User: The target is the beta domain region of a DNA polymerase from Chloroflexota. Where does my 86-residue minibinder sit on it?

Target: MLARLRAIAAQIRRERDVEDIRVFGSLARGDATGTSDVDVLIIVRHSAEPDMVRRILSFLPYFDLDRGTDLLVYTRAELEQQLAAQNPFLHRIWRESLPL

Starting binder: SEEFKQELIKYLKKIKSGDPNAIEEAKNNEKVRSFINSLKSAIEVRFKLKNKRPVTQEEFVELAKQEAEKQFGIEELYIVLVKVNQ

Predicted starting complex, target first:
């Protein structure tokens, strides 16, 4: 699974202006099963699209997998604001996440 | 995409016609499940950050209606979003 996700991340980096692509959740913790959905975090440098759901819709087609993908797409500025606001969910995701 | 929107409309029509398998078929569609999981996470994160508490189910349903209208122009698609998420 990680090799497949790294290939997808390489494709995204070639085609989109992204700063970081990370896995989180069970796959990042090393406790994923063969049927676990994957959790992916994308950081874009800038976005002409302020709506996260539309950003998610634009990136989801890259994840042509045999399982579901839980995808979050933040700008760098949004990520920094959320971490400064001490959001415990985003702090946990960021801390546990691994780069692809 | 318009193709993905049509897929959601297909499941909505099946649910409204009383097809007992429609929800499970939608759950087994990885693209539909991926979108619904990602949408749920986006709604929950945004709500929790703004309001400093978790979203209730009733609030989630209302936000799902707003997103269905905003993203697809069809508020009623929230039915698929909510039922597949259960």
């Amino acid at each position: 699974m990680l090799a497949r996700l790294r290939a997808i991340a390489a494709q995204i980096r070639r085609e989109r202006d992204v700063e970081d692509i990370r896995v989180f959740g069970s796959l990042a913790r090393g406790d994923a099963t063969g049927t676990s959905d994957v959790d992916v975090l994308i950081i874009v440098r800038h976005s002409a699209e302020p709506d996260m759901v539309r950003r998610i819709l634009s990136f989801l087609p890259y994840f042509d997998l045999d399982r579901g993908t839980d995808l979050l797409v933040y700008t760098r500025a949004e990520l920094e604001q959320q971490l400064a606001a001490q959001n415990p969910f985003l702090h946990r995701i960021w801390r546990e996440s691994l780069p692809l | 995409s318009e193709e993905f929107k049509q897929e959601l409309i297909k499941y909505l029509k099946k649910i409204k016609s009383g097809d007992p398998n429609a929800i499970e078929e939608a759950k087994n569609n990885e693209k539909v499940r991926s979108f619904i999981n990602s949408l749920k996470s986006a709604i929950e994160v945004r709500f929790k950050l703004k309001n400093k508490r978790p979203v209730t189910q009733e609030e989630f349903v209302e936000l799902a209606k707003q997103e269905a209208e905003k993203q697809f122009g069809i508020e009623e698609l929230y039915i698929v979003l909510v039922k597949v998420n259960q």

Model: The site combines a hydrophobic helix face (target V53, I56, L57 and L60), a strand around T69 to L71, and nearby residues including D37, D51, Q82 and F89. The binder meets it mainly through helix 3, with help from helix 4. All structures and binding outcomes here are computed, not measured. Each trial is compared with the parent, meaning the best design so far.

User: What's the likely effect of the binder replacement Q71H?

Model: Likely a loss in binding. In helix 4, Q71 hydrogen-bonds to target D51 and rests against V53. Histidine may be unable to reproduce that bond, but the variant has no reliable pose to check.

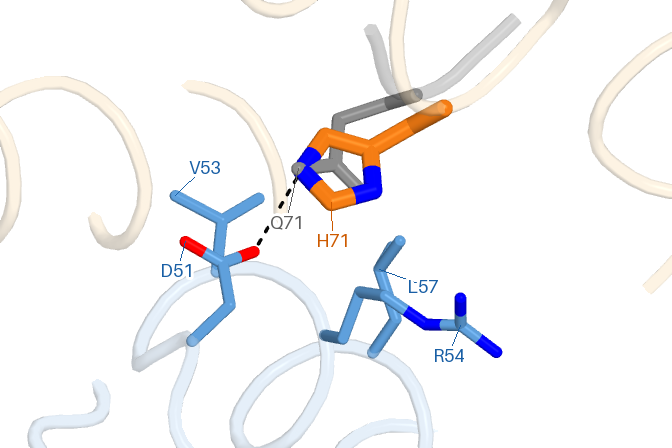
Q71H beside target D51, V53, R54 and L57, with the old side chain gray, the new one orange and target residues blue. These views use one predicted model apiece and draw its polar contacts as dashes; the discussion ignores those that don't recur across predictions.

User: Which way does affinity move with N37V and L49D together?

Model: Sharply upward in the prediction, so this becomes the parent. In helix 3, V37 gives up asparagine's hydrogen bond to target D37 but still touches D70. D49 loses leucine's contact with target N87 and adds a hydrogen bond to Q82. Neither replacement can be credited alone.

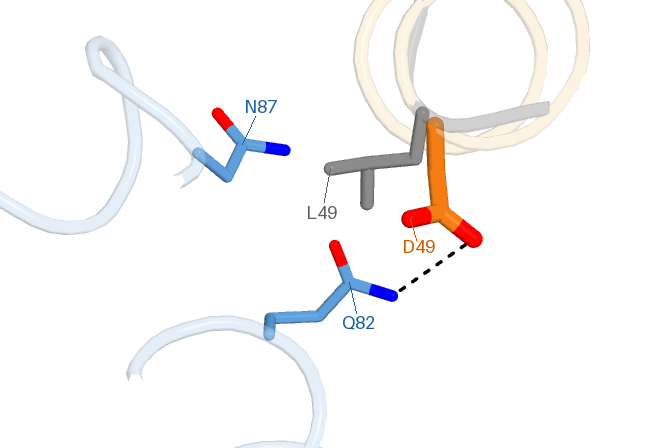
L49D with target Q82 and N87.

User: Is complex formation favoured or disfavoured by Q71L?

Model: Disfavoured, as modelled. Leucine lies against target V53, R54 and L57 but cannot hydrogen-bond to D51. The added packing apparently does not repay that loss.

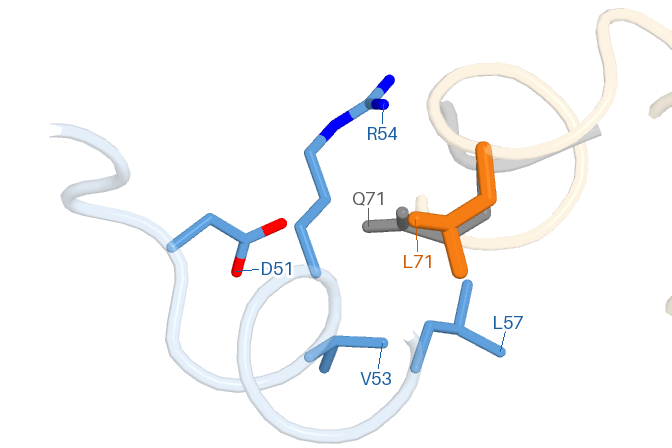
Q71L with target D51, V53, R54 and L57.

User: What does S34E do to affinity?

Model: It greatly lowers predicted affinity. S34, in helix 3, nestles against target L60 and T69 and hydrogen-bonds to the T69 backbone. The variant cannot be placed with confidence; glutamate is probably too long and too charged for this spot.

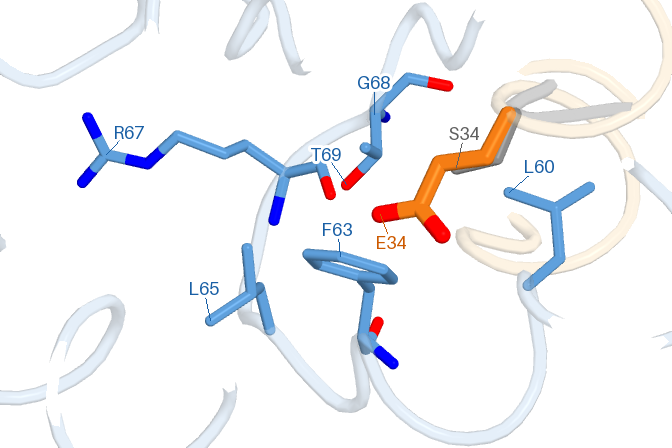
S34E overlaid on the parent's pose, near target L60, L65 and T69.

User: Should K48Y be avoided?

Model: No, it boosts predicted binding and is carried forward. K48, in helix 3, only grazes target F89, whereas tyrosine settles against N87, P88 and F89. A broad ring plausibly suits the proline and phenylalanine surfaces better than a flexible, charged chain.

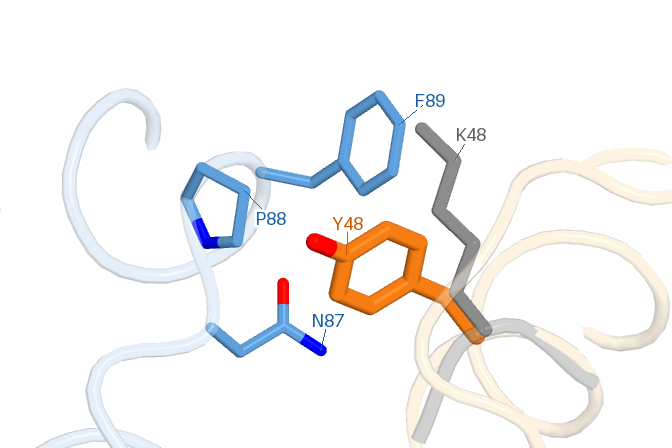
K48Y with target N87, P88 and F89.

User: Will the target be bound less tightly after E67Y?

Model: Yes, less tightly, by prediction. E67, in helix 4, sits near the similarly charged target D51. Tyrosine removes that pairing and touches V53. Meanwhile, binder R46 gains contact with target M52 and a salt bridge to E78, but approaches the positive R55. These mixed changes do not clearly explain the loss.

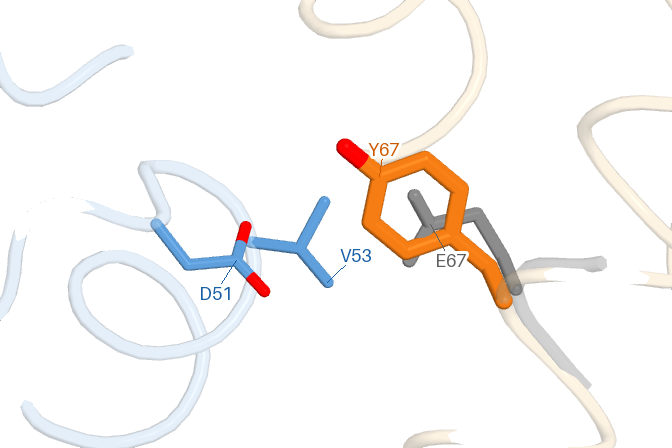
E67Y with target D51 and V53.

User: What effect is Q71T likely to have?

Model: Likely a loss in binding. In this parent, Q71 hydrogen-bonds to both target D51 and R54. Threonine only brushes V53 and L57 and seems too short to make those bonds, although binder E67 picks up contact with target V53.

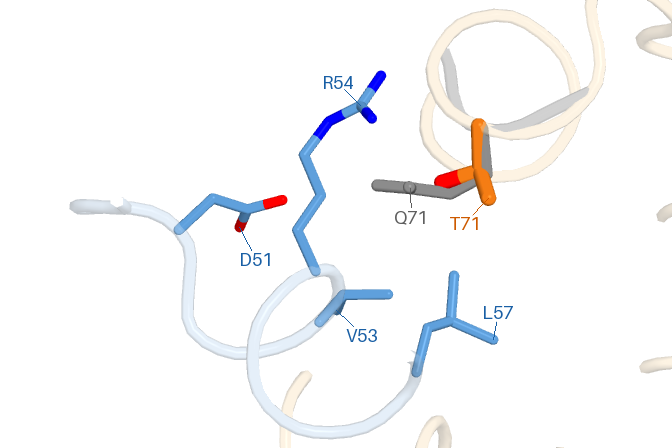
Q71T with target D51, V53, R54 and L57.

User: In which direction does R46Q move affinity?

Model: Upward, as computed, and the variant becomes the parent. Position 46, in helix 3, trades a salt bridge with target D51 for packing against M52. Why that trade helps is unclear from the contacts.

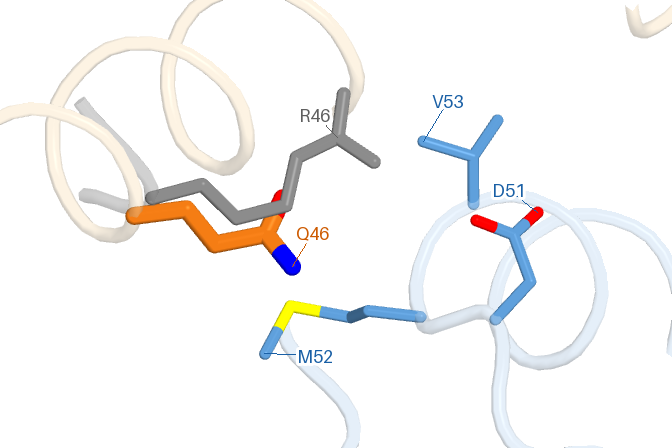
R46Q with target D51, M52 and V53.

User: Does L39R favour or disfavour the complex?

Model: It is predicted to disfavour it strongly. L39, in helix 3, leans on target V53, and with arginine no dependable pose emerges. Burying a charge against that hydrophobic face is the probable cost.

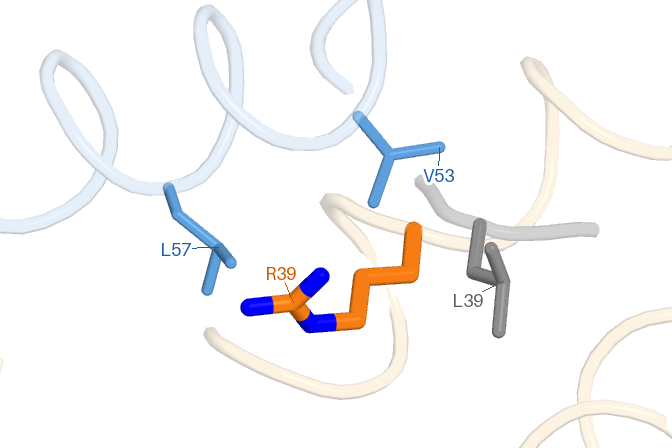
L39R overlaid on the parent's pose, near target V53 and L57.

User: What happens to affinity with S38D?

Model: Computed affinity falls steeply. S38, in helix 3, fits against target I56 and L71 and hydrogen-bonds to the backbone of T69 and L71. The variant's placement is uncertain, but aspartate lacks serine's hydroxyl donor and would bring charge into a seemingly tight space.

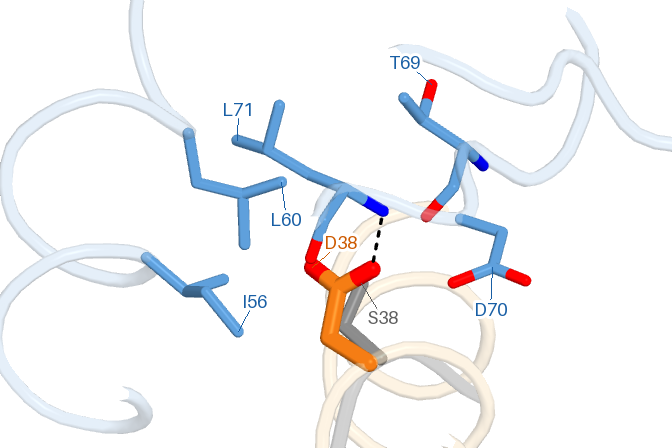
S38D with target I56, T69, D70 and L71.

User: Should F35D be avoided?

Model: Yes, predicted binding drops sharply. F35, in helix 3, spans target V53, L57 and L60, while aspartate reaches only L60. Binder S34 also loses contact with target L60, and binder S38 with target I56, suggesting that the ring helps seat its neighbours.

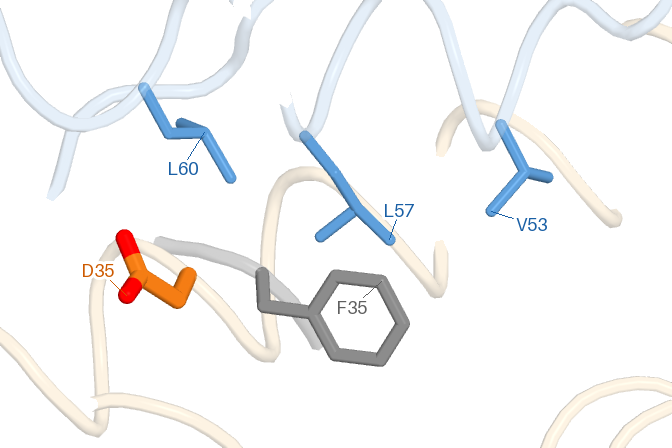
F35D with target V53, L57 and L60.

User: Will the target be held less tightly after E30R?

Model: No, about equally tightly in the model, so the parent stays. Both side chains, in helix 3, touch target D66 and R67. Arginine adds a hydrogen bond to the D66 backbone, and binder D49 and K52 gain bonds to target Y74 and Q82 respectively, all without evident benefit.

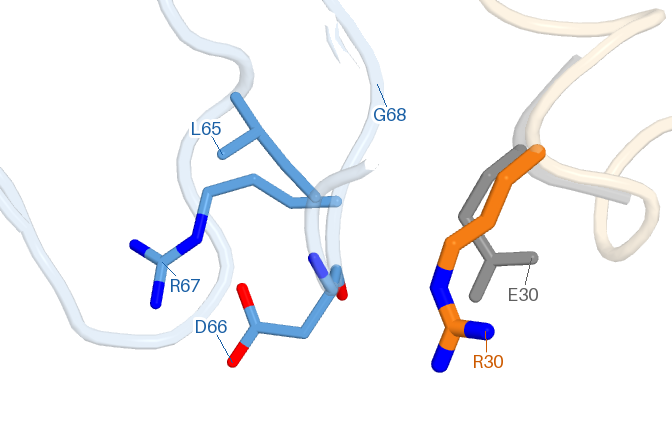
E30R with target L65, D66, R67 and G68.

User: What's the likely effect of S38N?

Model: Likely a large loss in binding. Where serine bonds to the target backbone at T69 and L71, asparagine yields no trustworthy pose. Since it is neutral and fails as aspartate does, size or bonding geometry probably matters beyond charge.

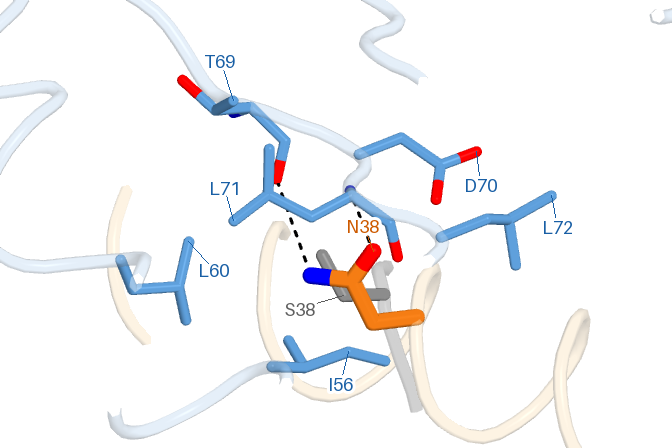
S38N with target I56, T69, D70 and L71.

User: Which way does affinity move with Q71T, now that the parent carries Q46?

Model: Downward again, as predicted. The hydrogen bonds to target D51 and R54 vanish, and threonine merely skims V53, R54 and L57. Binder E67 again gains contact with target V53, apparently too little to compensate.

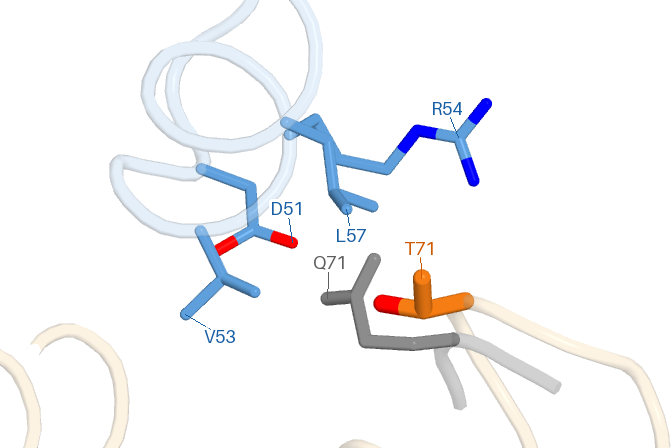
Q71T with target D51, V53, R54 and L57.

User: Is complex formation favoured or disfavoured by E30D?

Model: Neither; predicted binding is about the same, and E30 stays. The shorter aspartate keeps contact with target R67 but not D66. Together with E30R, this suggests a position tolerant of different lengths and either charge.

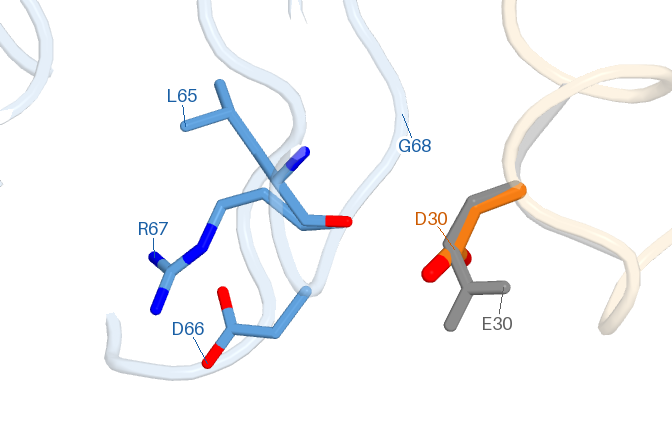
E30D with target L65, D66, R67 and G68.

User: What does I36A do to affinity?

Model: It raises predicted affinity and joins the parent. Neither residue at this helix 3 position touches the target consistently. Elsewhere, binder V45 gains a backbone hydrogen bond to target N87, while binder E67 and Q71 gain packing with target V53 and L57 respectively. The smaller side chain may let the helices settle differently.

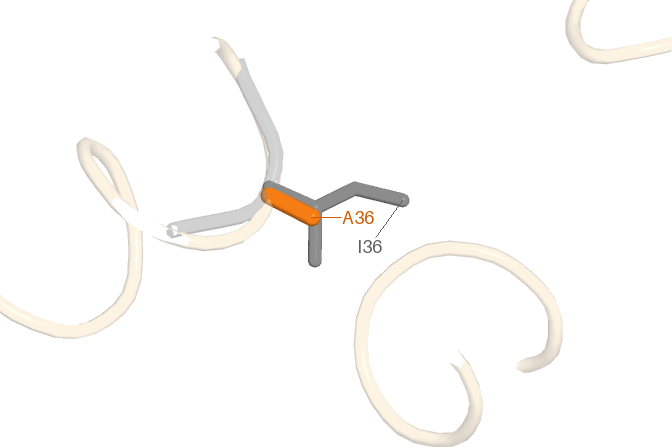
I36A, with no target residue near enough to be drawn.

User: Should D49Q be avoided?

Model: Not necessarily; it is predicted to be neutral, and the parent keeps D49. Both residues rest against target Q82, though binder Q71 loses its hydrogen bond to target R54 in the variant. A negative charge at position 49 appears dispensable.

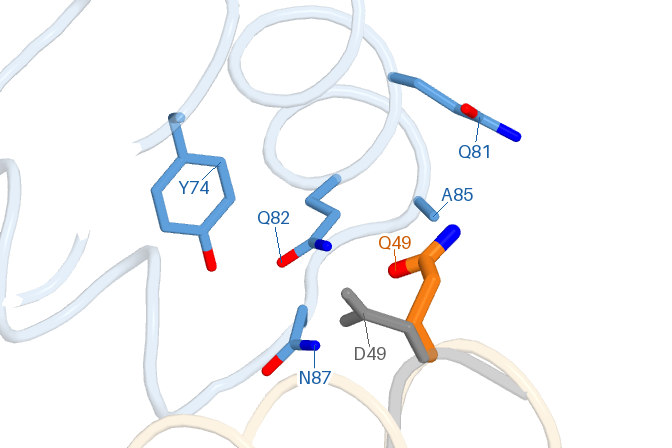
D49Q with target Y74, Q82, A85 and N87.

User: Which design comes out best overall?

Model: The one carrying I36A, N37V, R46Q, K48Y and L49D. It is predicted to bind far better than the start, with a confidently modelled interface.

Final binder: SEEFKQELIKYLKKIKSGDPNAIEEAKNNEKVRSFAVSLKSAIEVQFYDKNKRPVTQEEFVELAKQEAEKQFGIEELYIVLVKVNQ

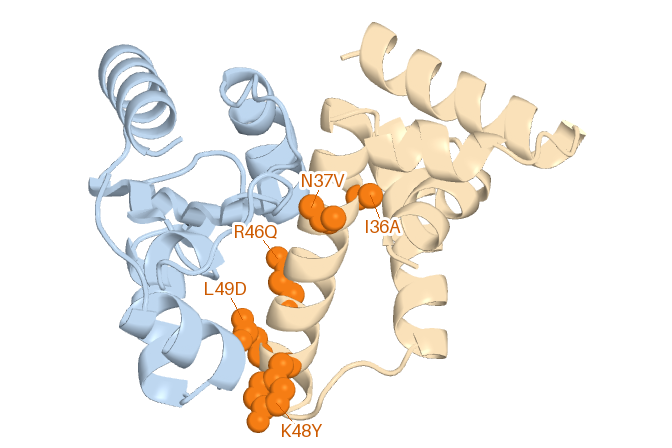
The whole final complex, with the target pale blue, the binder pale orange and side chains that differ from the start as orange spheres.

User: What does this target want from a binder?

Model: The predictions favour hydrophobic side chains at binder positions 35 and 39, covering the target's V53, L57 and L60 face, and small serines at binder 34 and 38, bonding to the target strand's backbone. They also favour glutamine at 71, with the reach and polarity to bond to target D51, and an aromatic tyrosine at 48 against target P88 and F89.

Around that core, they prefer glutamine to arginine at binder 46 and alanine to isoleucine at 36. Binder V37 and D49 are supported only as a pair, and positions 30 and 49 tolerate the polar alternatives tried. The predictions argue against charge at 35 or 39, larger side chains at 34 or 38, tyrosine at 67, and histidine, leucine or threonine at 71.